# Editing a minibinder against BilS

The surface this binder covered on BilS, a flavodoxin family protein from Massilicoli timonensis, combined a cluster of loops, short stretches of strand and neighbouring helices. The binder was an 83-residue protein with three helices. All structures and binding effects here were computed, not measured in a laboratory.

Target sequence: MIVYASKSGNTKQLADALEKEMLVRSIPTAEISEEEIASCLSFLIGYWVNQGNCDEETKKLLTKLHGKQIFLFGTLGAKDSGNYYDAVKQRVEALLGDNELIGHYLCQGKIRPEVIERYRVMAKQKPDDEHLQMQLENYEAGITHPDQNDIQLLLEAYRCMKSKLHAPKR

Starting binder: SERERKLERLEEIFEIIKRLYEKSRAMVDRGERGEEYKRVVERLKDYFEEFVAVEAQLPEEDTEYLEGEFYEMADDVMFGSND

Here is the predicted structure of the unmutated complex.
Amino acid sequence: MIVYASKSGNTKQLADALEKEMLVRSIPTAEISEEEIASCLSFLIGYWVNQGNCDEETKKLLTKLHGKQIFLFGTLGAKDSGNYYDAVKQRVEALLGDNELIGHYLCQGKIRPEVIERYRVMAKQKPDDEHLQMQLENYEAGITHPDQNDIQLLLEAYRCMKSKLHAPKR
Amino acid sequence: SERERKLERLEEIFEIIKRLYEKSRAMVDRGERGEEYKRVVERLKDYFEEFVAVEAQLPEEDTEYLEGEFYEMADDVMFGSND
Repeated sequence: MIVYASKSGNTKQLADALEKEMLVRSIPTAEISEEEIASCLSFLIGYWVNQGNCDEETKKLLTKLHGKQIFLFGTLGAKDSGNYYDAVKQRVEALLGDNELIGHYLCQGKIRPEVIERYRVMAKQKPDDEHLQMQLENYEAGITHPDQNDIQLLLEAYRCMKSKLHAPKR
Repeated sequence: SERERKLERLEEIFEIIKRLYEKSRAMVDRGERGEEYKRVVERLKDYFEEFVAVEAQLPEEDTEYLEGEFYEMADDVMFGSND
């Protein structure tokens, strides 16, 4: 079952790609029922990042899931230029409790134009500030994300997870 | 002096940012994303803009010691949230 939380459509783009790959419909996290939760063993859960952790709808969903197999996929505005993506992944994975992590994918999504514009106004006040200019360029480049390469890497992570689930039984 | 007055204002703004940032982090950690959180974030963005505006009026040697921590907070608030 594919379940996703998305506000600006970034994570929905990933869920849509998984829908096509798996030939199943995705469900918005706010619309999933307790009956659907109880009847499903394996979940592909899409989230968006809020200050280094998953969104609140996803946090609430994870508290209702017990003994499930979970593939996580998410989007954030930050470019992966260090250990930040790994830190985010670890914080989200810490929310799984007794559920089994079977895969995790995270990629850049587009930042809302008003946030970029607000940063641009700030950066113009000190145009020789290398940090402000670098970040402005990074987030302006992110307008095209998630892109086809991000989607291809998502599908590769899914296919890798699928192949591992066919490993010999103990 | 005017330079000293601006630096005092910059440090005042920085302390306000630190306080609001810690509040925003605590709210995220507790799952509090309602209207109060949104107001705190908007106040932070306003103070980020004021910080840069005052910083631009001072020599880099006066402001350099605050910049690292400022950038970390500003980037986390403005770009650590995708929606």

Each step edited the current lead, the best design so far. Residues belong to the binder unless marked as the target's.

## Step 1: Positions 55 and 75

The edits were E to I at position 55 and D to Y at position 75. E55 had formed a salt bridge with target K126, and D75 hydrogen bonds with target H131 and Q135.

Here's what the pair did: it lowered predicted affinity. I55 still touched target K126, while Y75 reached target A78 and Y84. The new packing probably could not repay the lost polar bonds.

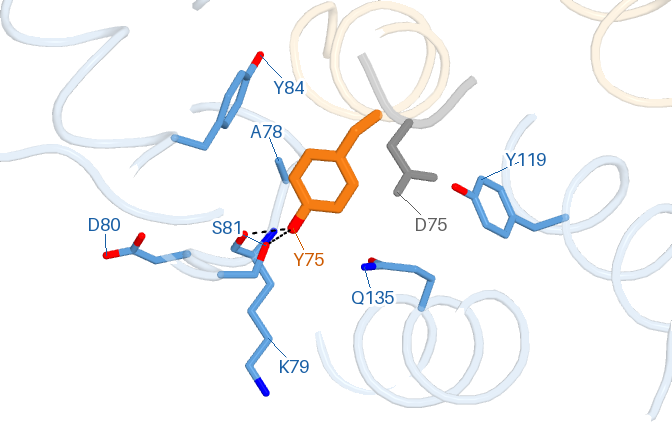
D to Y at position 75 near target A78, Y84 and Q135, with the old side chain gray, the new one orange and target residues blue. These views use one predicted model apiece and draw its polar contacts as dashes; only those that persist from model to model count as bonds in the text.

## Step 2: Positions 71 and 82

Next came Y to S at position 71 and N to Q at position 82. Y71, on helix 3, had rested against target D129, H131 and L132; N82, in the tail, had hydrogen-bonded to target T75.

What these edits did, basically, was reduce predicted binding. No reliable pose emerged, so contacts could not explain why.

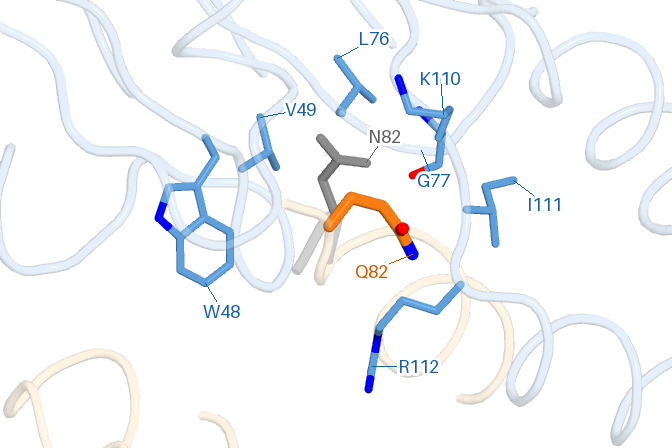
N to Q at position 82, near target V49, L76 and G77.

## Step 3: Positions 22 and 79

This step paired E to D at position 22 with F to M at position 79. E22 had no consistent target contact, while F79 lay against target I111, V115, Y119 and Y139.

The computed verdict for binding was improvement, and this became the current lead. D22 stayed out of contact. M79 touched target I111, Y119 and Q135 and made a backbone hydrogen bond with target A78. Flexible methionine may have fitted better than a rigid ring.

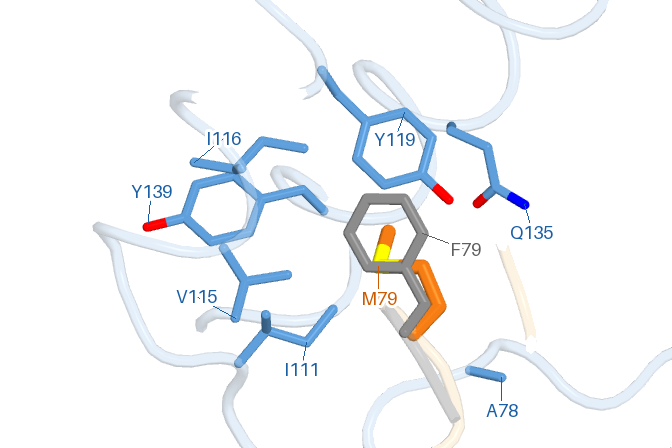
F to M at position 79, among target A78, I111, Y119 and Q135.

## Step 4: Positions 21 and 45

Y to K at position 21 accompanied K to Q at position 45. Y21 had grazed target Q51, and K45 had leaned on target R118.

The edits were predicted to be detrimental. Both new residues kept those contacts, leaving the cause unclear, though R33 lost a hydrogen bond to target N50.

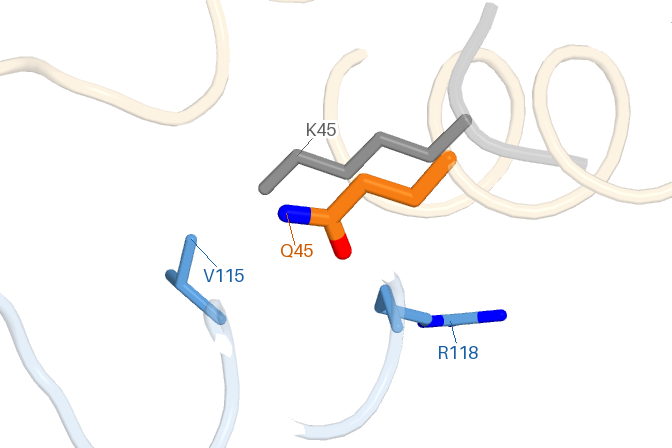
K to Q at position 45, beside target V115 and R118.

## Step 5: Positions 49 and 83

The edits were E to D at position 49 and D to L at position 83. E49 had paired with target R118 and touched target V121 and M122. The terminal D83 had lain against target K7 and W48.

Under this variant, the modelled interaction was strongly disfavoured. D49 kept the salt bridge but lost the packing, probably for lack of reach, and greasy L83 only brushed its largely polar surroundings.

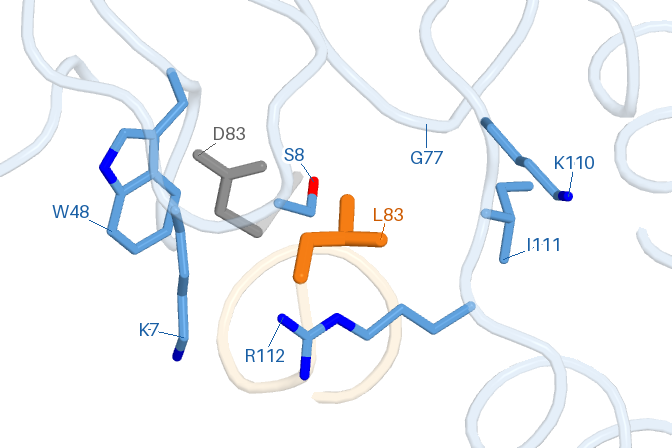
D to L at position 83, near target K7, W48 and R112.

## Step 6: Positions 48 and 53

Helix 2 received F to I at position 48 and A to N at position 53. F48 had skimmed target M122, and A53 had sat against target Q125.

Compared with the current lead, this produced much looser predicted binding. I48 packed against target M122, but N53 scarcely met target Q125. Losing the ring may have unsettled the binder's core, or asparagine may have suited the helix less than alanine.

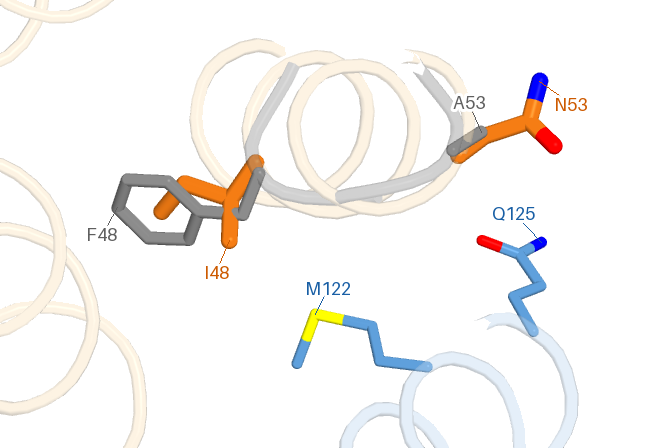
F to I at position 48 and A to N at position 53, with target M122 and Q125.

## Step 7: Positions 61 and 78

Helix 3 took E to A at position 61 and M to L at position 78. E61 had no lasting target contact; M78 had rested on target R118 and Y119.

Here's what these edits did: they raised predicted affinity, and both joined the current lead. A61 stayed off the interface and L78 kept the same partners, so contacts explained little. Leucine may have offered similar packing with less flexibility to lose.

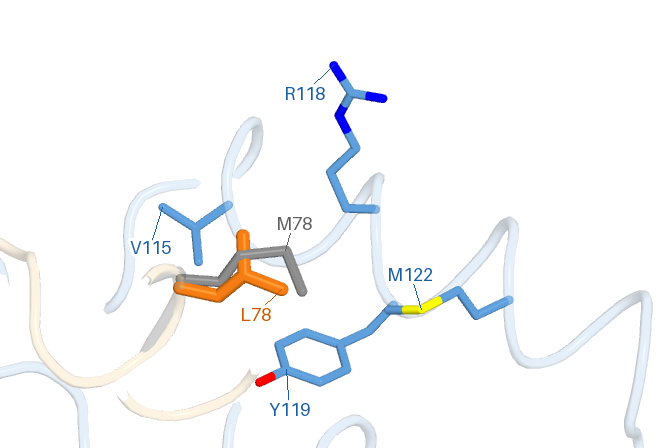
M to L at position 78, beside target R118 and Y119.

## Step 8: Positions 46 and 48

D to E at position 46 came with F to D at position 48. D46 had formed a salt bridge with target R118, while F48 hardly reached target M122.

What the pair did was sharply reduce expected binding. The binder could not be placed confidently. A charge replacing an aromatic ring might have disrupted its fold, though neither edit was tested alone.

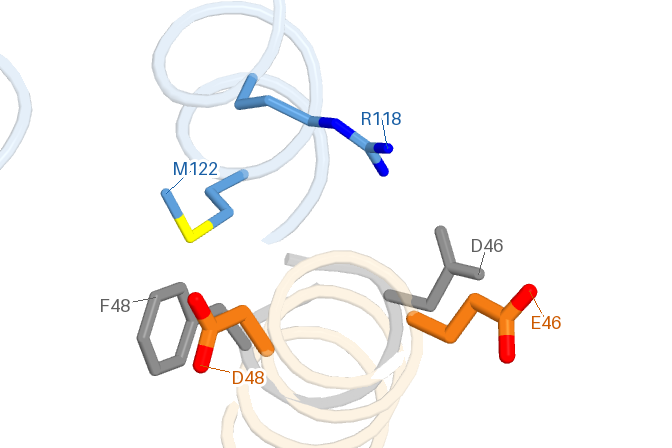
D to E at position 46 and F to D at position 48, laid onto the earlier pose beside target R118 and M122.

## Step 9: Positions 67 and 80

The edits were E to D at position 67 and G to T at position 80. E67 had paired with target K126, and G80 had bonded backbone to backbone with target Q51 and G52.

The predicted verdict for binding was impairment. The shorter D67 lost the salt bridge. T80 still bonded to target Q51 but not to target G52, suggesting that its side chain crowded the loop.

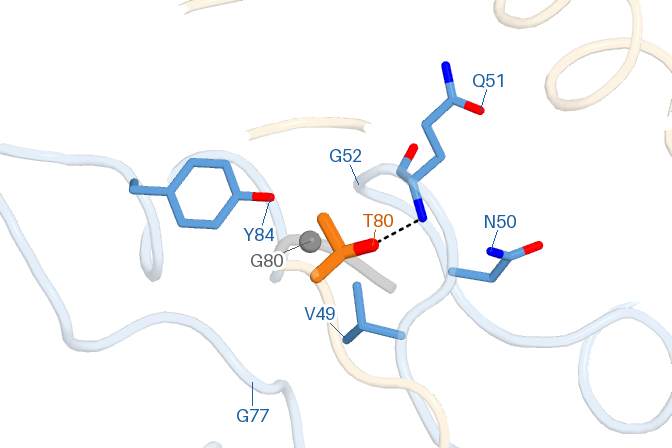
G to T at position 80, near target Q51, G52 and G77.

## Step 10: Positions 78 and 79

L to M at position 78 and M to F at position 79 restored the starting residues there. L78 had touched target R118 and Y119, and M79 had made backbone bonds with target G77 and A78.

The reversal was predicted to be highly detrimental. M78 kept its partners, while F79 reached target Y139 but lost the bond to target G77 and packing with target A78 and Q135. The ring perhaps hindered a close fit to that loop.

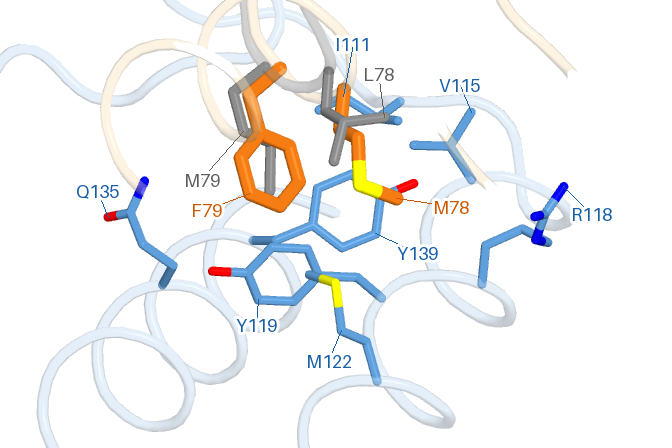
L to M at position 78 and M to F at position 79, with target I111, R118, Y119 and Y139.

## Step 11: Positions 28 and 74

This step combined V to Y at position 28 with A to F at position 74. V28 had contacted target Q51, and A74 had just grazed target Y119.

The computed interaction was heavily disfavoured. Y28 bonded to the backbone of target N50 and C54, and F74 met target Y119, M122 and L132. However, R33 lost its hold on target N50 and C54, perhaps displaced by the tyrosine.

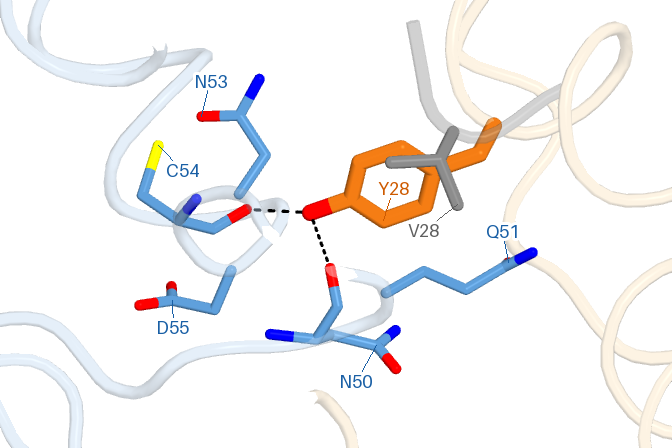
V to Y at position 28, beside target N50, Q51 and C54.

## Step 12: Positions 33 and 83

Next were R to Y at position 33 and D to N at position 83. R33, in a loop, had contacted target N50, C54 and E56; D83 had engaged target K7, S8 and W48.

Against the current lead, the pair produced tighter predicted binding, and both edits were kept. Y33 retained those neighbours and added packing and a hydrogen bond with target K59, while N83 touched only target W48. Neutral tyrosine plausibly suited the nearby lysine better than positive arginine had.

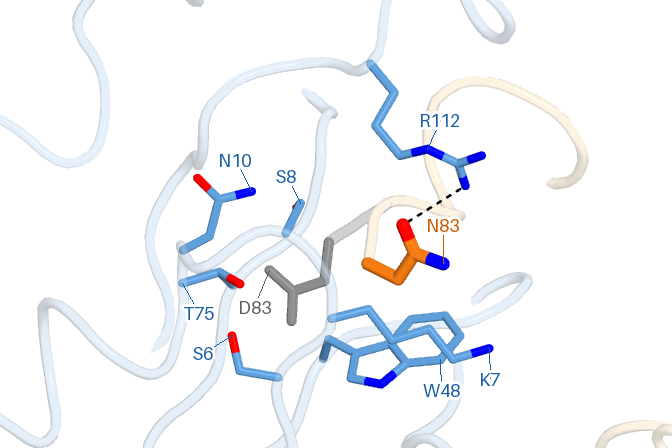
D to N at position 83, near target K7, S8 and W48.

## Step 13: Positions 75 and 79

D to E at position 75 accompanied M to Y at position 79. D75 had hydrogen-bonded to target Y119, H131 and Q135, and M79 had nestled among target A78, I111, V115 and Y119.

Here's what that did: it greatly lowered predicted affinity. E75 lost the bond to target Y119, and Y79 touched only target A78. Both replacements may have been too large.

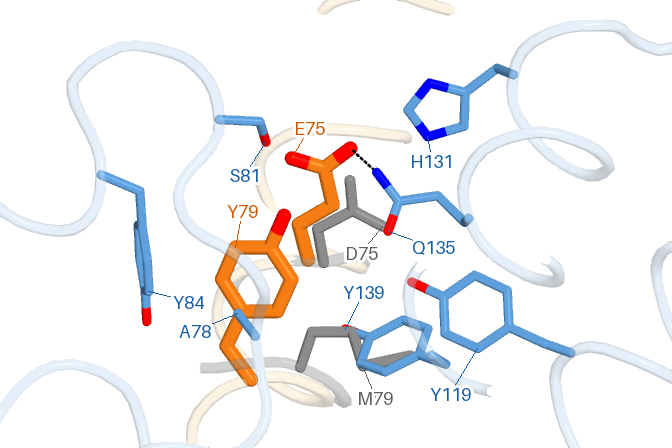
D to E at position 75 and M to Y at position 79, with target A78, Y119, H131 and Q135.

## Step 14: Positions 42 and 45

The edits were E to Y at position 42 and K to M at position 45. Both old residues had met target R118, E42 through a salt bridge.

In essence, they reduced modelled binding. M45 kept its contact, but Y42 turned to target E114, making a hydrogen bond that was probably worth less than the charge pair.

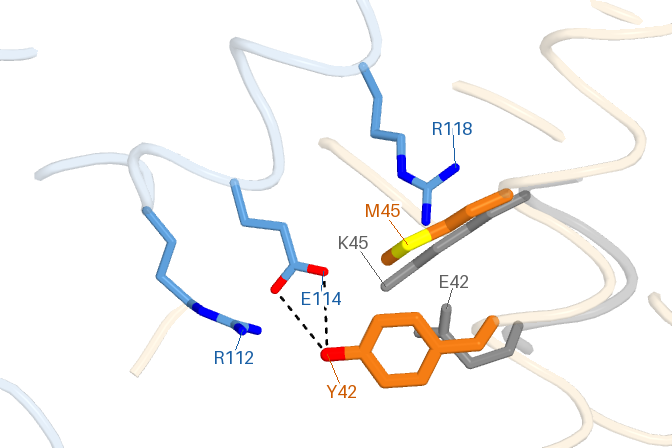
E to Y at position 42 and K to M at position 45, near target R112, E114 and R118.

## Step 15: Positions 25 and 80

R to S at position 25 came with G to N at position 80. R25 had bonded to the backbone of target Q51, and G80 to that of target Q51 and G52.

The computed verdict was severe impairment of binding. S25 hardly reached target Q51, and N80 shifted to target G77, A78 and Y84. Loosening the grip on the target's Q51 loop was a likely cause.

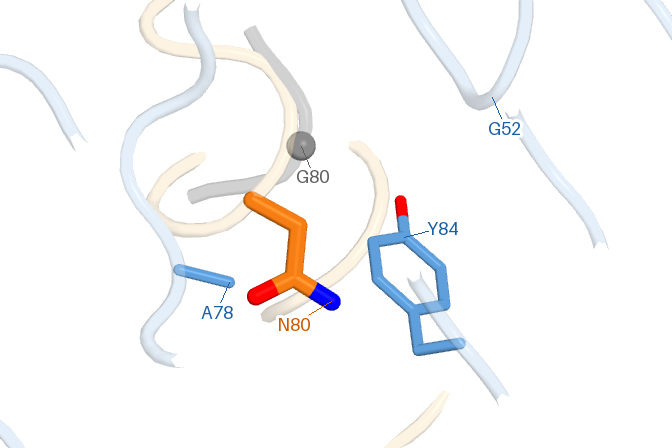
G to N at position 80, among target G52, A78 and Y84.

## Step 16: Positions 67 and 77

E to I at position 67 was paired with V to N at position 77. E67 had formed a salt bridge with target K126, and V77 had leaned on target Q51.

These edits were predicted to be very detrimental to binding. The binder adopted a different pose, with I67 out of steady contact and N77 brushing target K7, S8 and R112. Losing both anchors may have freed helix 3.

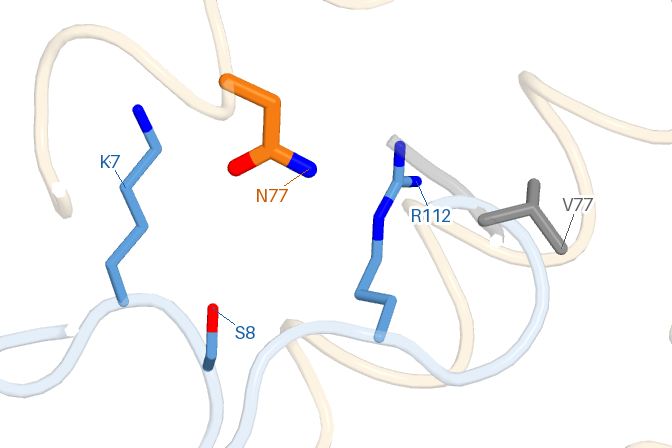
V to N at position 77 near target K7, S8 and R112, with the old binder laid onto the new pose.

## The resulting design

The best design came from step 12, with predicted binding far better than the start's. It carried D22 and M79 from step 3, A61 and L78 from step 7, and Y33 and N83 from step 12.

Final binder: SERERKLERLEEIFEIIKRLYDKSRAMVDRGEYGEEYKRVVERLKDYFEEFVAVEAQLPEADTEYLEGEFYEMADDVLMGSNN

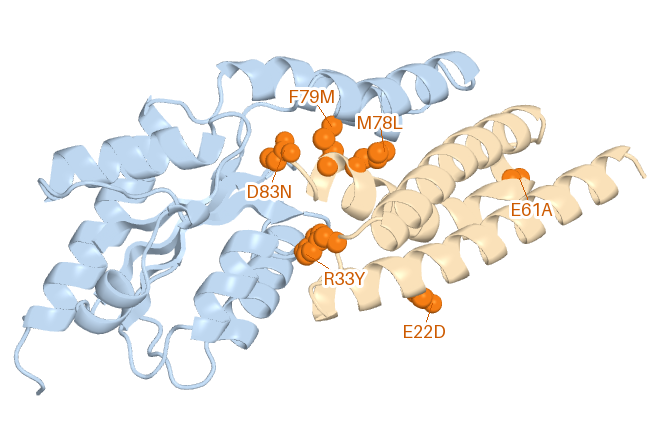
The whole final complex, with the target pale blue, the binder pale orange and side chains that differ from the start as orange spheres.

## What BilS wants from a binder

Because edits came in pairs, preferences at single positions remained inferences. The predictions favoured acidic residues facing the target's positive charges: E42, D46 and E49 around target R118, and E55 and E67 by target K126. On helix 3, they favoured aromatic Y71 and short, hydrogen-bonding D75 near target H131, with non-aromatic, hydrophobic L78 and M79 against target Y119. Around the target's Q51 loop, they preferred long R25, compact V28 and V77, tyrosine at 33 and glycine at 80, followed by a polar tail.

The predictions argued against rings at 28, 74 or 79, larger residues at 75 or 80, shortened glutamates at 49 or 67, and replacing F48, even though it hardly touched the target.